A phenylalanine just before the C-terminal tail of ThiS, the bacterial sulfur carrier protein, was the landmark of this site: side chains from all three CDRs of the starting nanobody gathered around its ring. All structures and outcomes here were computed, with each change in binding judged from a predicted interface and none measured.

Target: MVVQAMKVTINGKEQEVSGIKSVRDLLDHLGLDCSKVAVEVNSCVIKRDEYDQTAISHGDVVEIVRFVGGG

Starting nanobody: QVQLQESGGGLVQAGGSLRLSCAASGQTDSIIFMGWFRQAPGKEREFVALIALIDDGTYYADSVQGRFTISRDNAETTVYLQMNSLKPEDTAVYYCAAARRVRSDLLSMFKYWGQGTQVTVSS

This is the structural model for those sequences.
């Protein structure tokens, strides 16, 4: 199986990722809890219930914040 | 510009309750988060609770989970913080904050701040 790499900018840092198709896939790849984050893709805030169906494409710019208080 | 006005602070005995309000005015239609931070004397400002306006998702600091509830008015850009089972450790100036964008640093993500309302919990 050919694994296609793509480049995505995440919080200002360009990264190569593979096997990522959705925002949900990206969050799982990063080890982030979907219930404790918010995400913008290309300056558009993504509703949490749309993470599974929102595509991540080569060249996308993603901003992710974690809502962790006190640890 | 967005202006935030807090109200509802005061003095209360441990175990008591207070409800804070924050009214947003100005150019509020592009705000994506509103919430509460607090700062005790000699400590850094810390996250308390916030609500995503796009889907009403709520987020809480571990120290207040189960005791505090953030909510908002459906018709207004006003958020509330119901604070129950208050402890002396909750004593701080509470700041309302608003954000238009997601940024990786939670504190700097919030560009609009109220002037703060004092909450004092006596033992």
């Amino acid at each position: 199986m050919v694994v296609q790499a793509m480049k995505v900018t995440i919080n200002g840092k360009e990264q190569e990722v593979s096997g990522i198709k959705s925002v949900r896939d990206l969050l799982d790849h990063l080890g982030l809890d979907c219930s404790k984050v918010a995400v913008e893709v290309n300056s558009c805030v993504i509703k949490r219930d749309e993470y599974d169906q929102t595509a991540i494409s080569h060249g996308d710019v993603v901003e992710i914040v974690r809502f962790v208080g006190g640890g | 510009q967005v202006q935030l006005q807090e109200s509802g602070g005061g003095l209360v005995q441990a175990g008591g309750s207070l409800r804070l309000s924050c009214a947003a005015s100005g150019q509020t239609d592009s705000i994506i988060f509103m919430g509460w931070f607090r700062q005790a004397p000699g400590k850094e400002r810390e996250f308390v609770a916030l609500i995503a306006l796009i889907d009403d998702g709520t987020y809480y600091a571990d120290s207040v989970q189960g005791r505090f509830t953030i909510s908002r008015d459906n018709a207004e850009t006003t958020v509330y913080l119901q604070m129950n089972s208050l402890k002396p450790e909750d004593t701080a100036v509470y700041y309302c904050a608003a954000a238009r964008r997601v940024r990786s640093d939670l504190l700097s993500m919030f560009k609009y701040w109220g002037q703060g309302t004092q909450v004092t919990v006596s033992s």

Numbering is sequential along each chain, with no antibody scheme applied. The phenylalanine is the target's Phe67, on a face that also carries the strand residues Ala38, Glu40 and Val65, the loop residues Val45 and Lys47, and the helical Arg48.

## Trial 1: I54V

Against the target, I54V made for an essentially unchanged binder in the prediction. In CDR2, Ile54 had rested against the target's Val45 and Lys47, while the shorter valine reached only Lys47. The Val45 contact seemed dispensable, but with nothing gained, the starting design remained the running best.

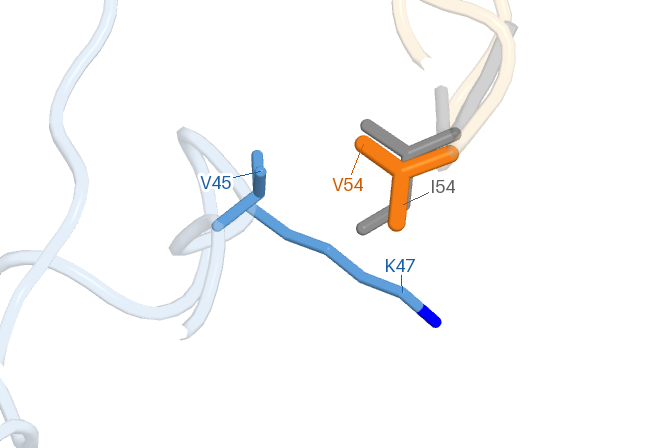
I54V beside target Val45 and Lys47, with the old side chain gray, the new one orange and target residues blue. In every panel, a dashed line is a polar contact in that particular model; only those that persist from model to model count as bonds in the text.

## Trial 2: L50K

There was reason to expect that L50K would make binding much weaker. Leu50 of CDR2 had lain against the target's Phe67, and with lysine the model could not settle on a bound arrangement. Burying a charge in this nonpolar contact was probably too costly.

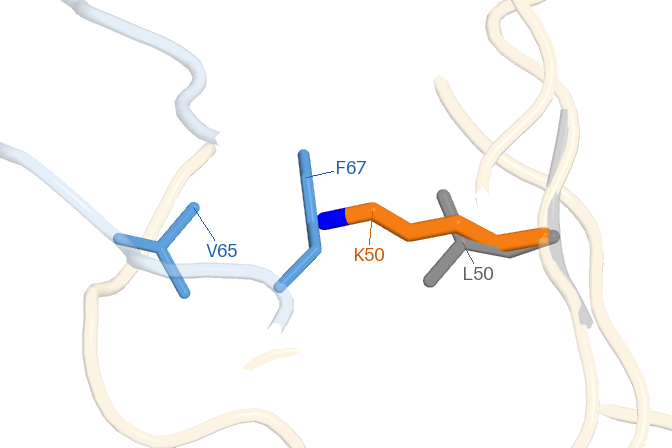
L50K, overlaid on the earlier design's pose, near target Val65 and Phe67.

## Trial 3: I54R/D55Q/L106F

For predicted binding, I54R/D55Q/L106F was harmful. Arg54 only grazed the target's Lys47, a like charge, and Gln55 traded the aspartate's hydrogen bond to the target's Arg48 backbone for one to Ile46. In CDR3, Phe106 kept the leucine's contacts with target Val65 and Phe67 and added Val68, which the framework's Phe47 also reached. However, the binder's Tyr59 lost Lys36 and Arg48. The CDR2 disruption may have outweighed the extra packing, though no substitution was isolated.

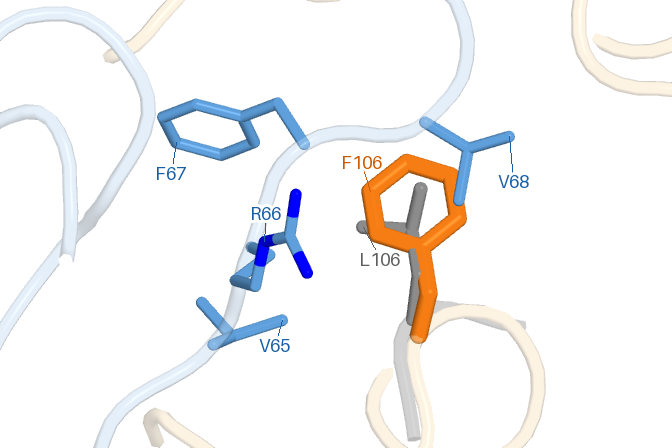
L106F with target Val65, Arg66, Phe67 and Val68.

## Trial 4: L50D/L106P

The predicted affinity conferred by L50D/L106P trailed that of the running best by a wide margin. Both leucines had touched the target's Phe67, and without them no reliable complex emerged. Aspartate brought a charge to a greasy patch and proline constrained the CDR3 backbone, so either could have been responsible.

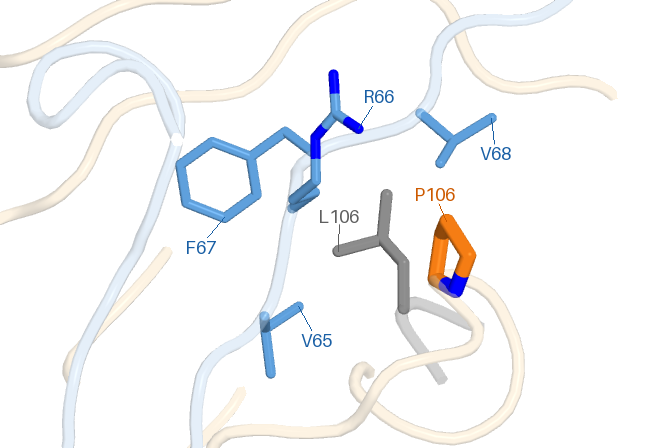
L106P near target Val65 through Val68.

## Trial 5: R101Y

Given R101Y, the model expected diminished binding. Arg101 in CDR3 had formed a salt bridge with the target's Glu40, which tyrosine scarcely brushed. Losing the charge pair was the likely cost.

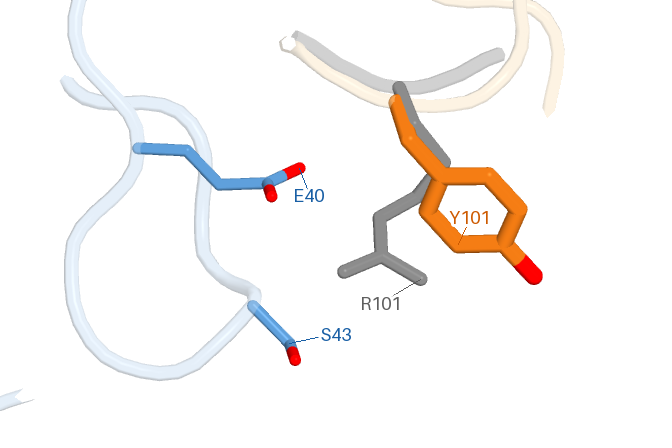
R101Y beside target Glu40 and Ser43.

## Trial 6: V102N

V102N made for a far worse predicted binder. Val102 of CDR3 had nestled among the target's Ala38, Glu40, Glu63, Ile64 and Val65, with a backbone hydrogen bond to Glu40. The asparagine variant could not be placed with confidence, plausibly because a polar amide suited this snug hollow poorly.

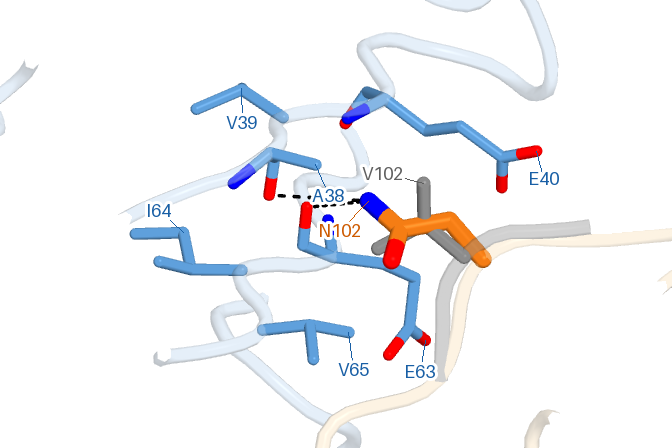
V102N with target Ala38 through Glu40 and Glu63 through Val65.

## Trial 7: I54V/S104A

There was reason to expect stronger binding from I54V/S104A. Val54 again touched only the target's Lys47, and Ala104 in CDR3 sat against the target's Asn11, as serine had. Since I54V alone had been neutral, the gain pointed to S104A, although the contacts did not show why. Both substitutions entered the running best.

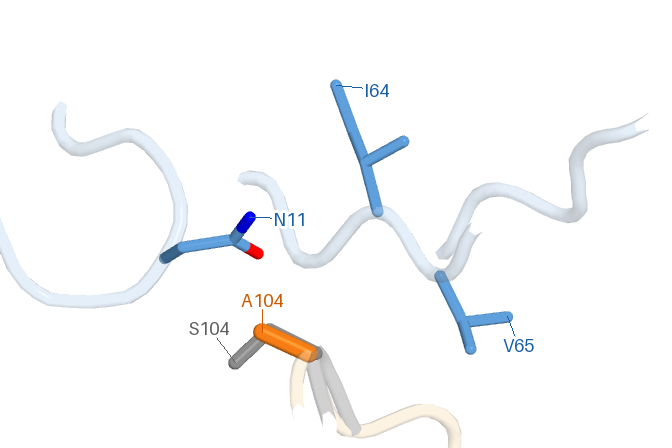
S104A near target Asn11, Ile64 and Val65.

## Trial 8: L107E

In the model, L107E was harmful to binding. Neither leucine nor glutamate at this CDR3 position made lasting contact with the target, yet the binder's Val102 lost touch with the target's Ala38. Leu107 may have helped to shape the loop, making the effect indirect.

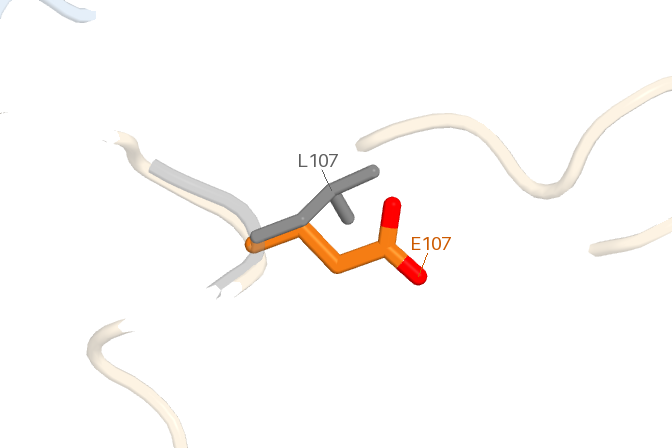
L107E, with no target residue close enough to be drawn.

## Trial 9: G57V

The affinity computed for G57V exceeded that of the running best. Gly57 in CDR2 had hardly reached the target's Arg48, whereas valine leaned against it, and the binder's Tyr59 gave up its own contact there. Arginine has a hydrocarbon stem that can plausibly support a small nonpolar neighbor. Val57 was carried forward.

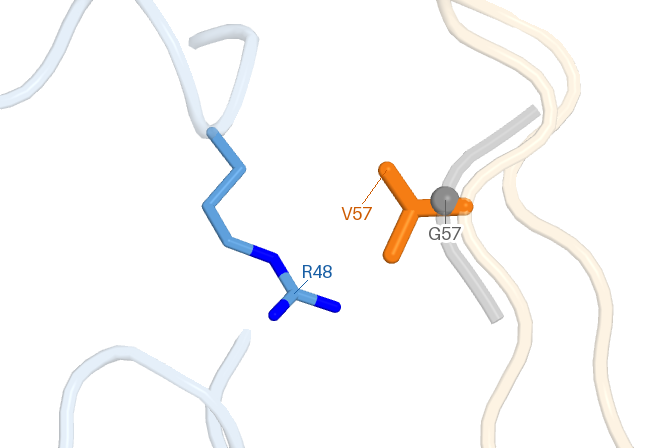
G57V beside target Arg48.

## Trial 10: V102H

Given V102H, the model expected sharply diminished binding. Valine had still been seated against the target's Glu40 and Glu63 through Val65, but histidine yielded no dependable complex. Together with the asparagine result, this suggested a hollow with little tolerance for polarity or extra bulk.

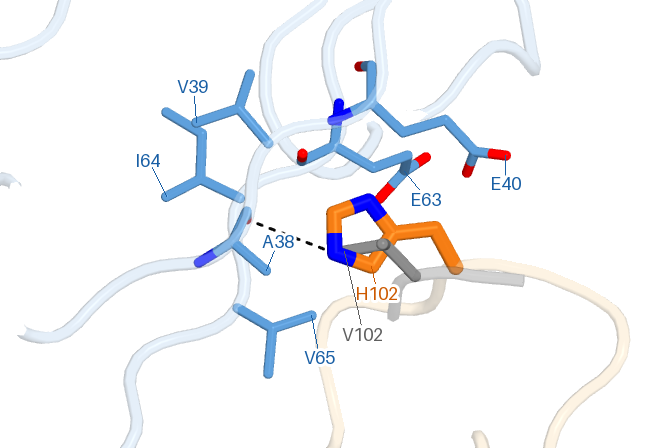
V102H with target Ala38 through Glu40 and Glu63 through Val65.

## Trial 11: F33L/D55R

Against the target, F33L/D55R made for a much worse binder in the prediction, and the bound arrangement became uncertain. Phe33 of CDR1 had covered the target's Ala38 and Phe67, while Asp55 had touched Lys47 and hydrogen bonded to the Arg48 backbone. Removing the ring or placing arginine beside basic target residues could each have done the damage.

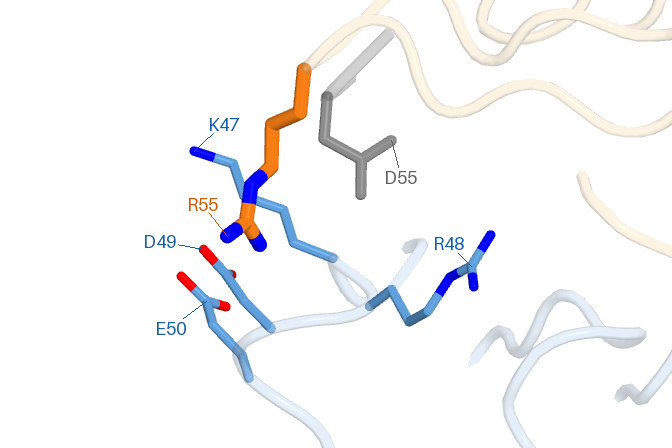
D55R, overlaid on the earlier design's pose, near target Lys47, Arg48, Asp49 and Glu50.

## Trial 12: R101N

There was reason to expect that R101N would weaken binding. By now Arg101 had a hydrogen bond to the target's Ser43 as well as the Glu40 salt bridge. Asparagine kept neither and only skimmed Glu40. Like tyrosine, it was polar but neutral, suggesting that the positive charge mattered.

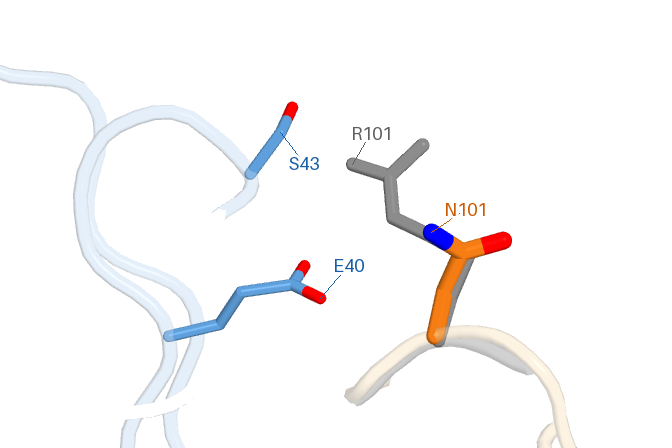
R101N beside target Glu40 and Ser43.

## Trial 13: D55P/Y59K/A104V

For predicted binding, D55P/Y59K/A104V was very harmful, leaving no trustworthy model of the complex. Proline could not supply the aspartate's side-chain hydrogen bonding near the target's Arg48. Lysine replaced a CDR2 tyrosine that had touched target Val37 and Phe67 and bonded to the Val37 backbone, and valine added bulk beside Asn11. Their separate costs remained unknown.

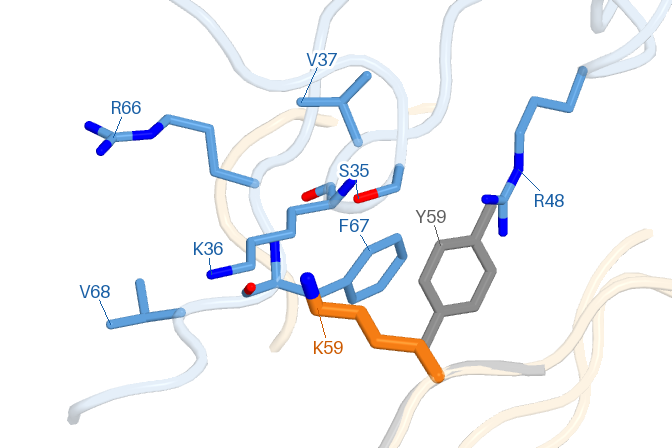
Y59K, overlaid on the earlier design's pose, with target residues including Val37, Arg48 and Phe67.

## Trial 14: I32L/V57W/L106I

The modelled affinity with I32L/V57W/L106I fell far short of the running best. In CDR1, Leu32 firmed up a marginal contact with the target's Val45, and Trp57 spanned Arg48 and Phe67, but Ile106 lost Val65. The binder's Tyr59 switched its hydrogen bond from the Val37 backbone to that of Phe67 and reached Val68, while Phe33 lost Phe67 and Arg101 lost Ser43. The bulky tryptophan may have displaced its neighbors, though it was not tested alone.

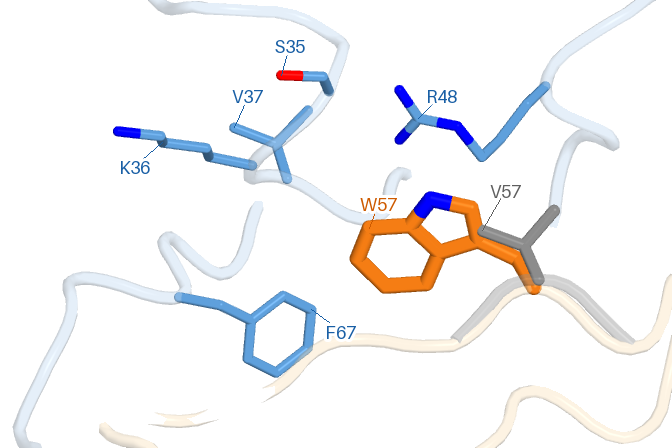
V57W with target Ser35, Lys36, Val37, Arg48 and Phe67.

## Trial 15: I32R/L50V/S108A

Given I32R/L50V/S108A, the model expected improved binding. Arg32 lay against the target's Val45, which isoleucine had only grazed, and Val50 preserved the nonpolar contact with Phe67. Position 108 in CDR3 stayed clear of the target. The binder's Phe33 shifted from Phe67 to Val45, Tyr59 gained Lys36, and Arg101 fitted more closely against Glu40. No single substitution could be credited, and all three joined the running best.

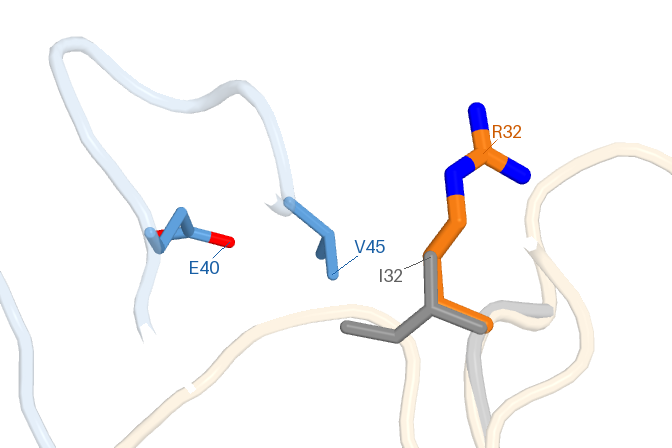
I32R near target Glu40 and Val45.

## Trial 16: V50P/D55N/L106Q

V50P/D55N/L106Q made for a far worse predicted binder. Pro50 still touched the target's Phe67, but Asn55 lost the Arg48 backbone bond, and Gln106 gave up Val65 while bonding to the Val68 backbone. The binder's Arg32 left Val45 for a salt bridge with Glu40 and a bond to the Ser43 backbone, and Tyr59 reached Ala38. Meanwhile, Val54 and Val57 came away from Lys47 and Arg48. The new polar contacts apparently could not repay a loosened CDR2 and reduced packing.

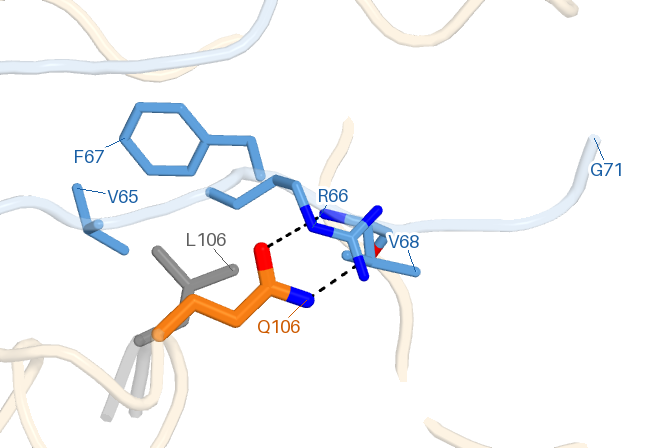
L106Q with target Val65 through Val68 and Gly71.

## What the predictions favor

The best design overall came from trial 15 and carried I32R/L50V/I54V/G57V/S104A/S108A. It had a confidently modelled interface and was predicted to bind far better than the start.

Final nanobody: QVQLQESGGGLVQAGGSLRLSCAASGQTDSIRFMGWFRQAPGKEREFVAVIALVDDVTYYADSVQGRFTISRDNAETTVYLQMNSLKPEDTAVYYCAAARRVRADLLAMFKYWGQGTQVTVSS

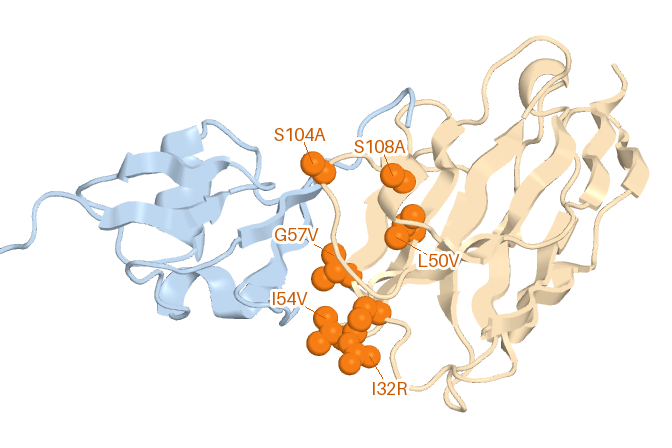
The final complex, with the target pale blue, the binder pale orange and side chains that differ from the start as orange spheres.

The predictions favor nonpolar cover for the target's Val65 and Phe67, supplied by the binder's Phe47, Val50, Tyr59, Leu106 and Met109. At the target's Glu40, they favor Arg101 for the salt bridge and a compact, nonpolar Val102 in the adjoining hollow. Along Val45, Lys47 and Arg48, the preferred design used Arg32 and Phe33, small hydrophobes at 54 and 57, and Asp55 for the backbone hydrogen bond. Alanine suited position 104, next to the target's Asn11.

The clearest things to avoid are a charge at binder position 50, a neutral residue at 101, a polar or bulky one at 102, and glutamate at 107, even though it lies off the interface. Replacing Asp55 or Leu106 always accompanied weaker predicted binding, but only in combinations, so the case for keeping them is less certain.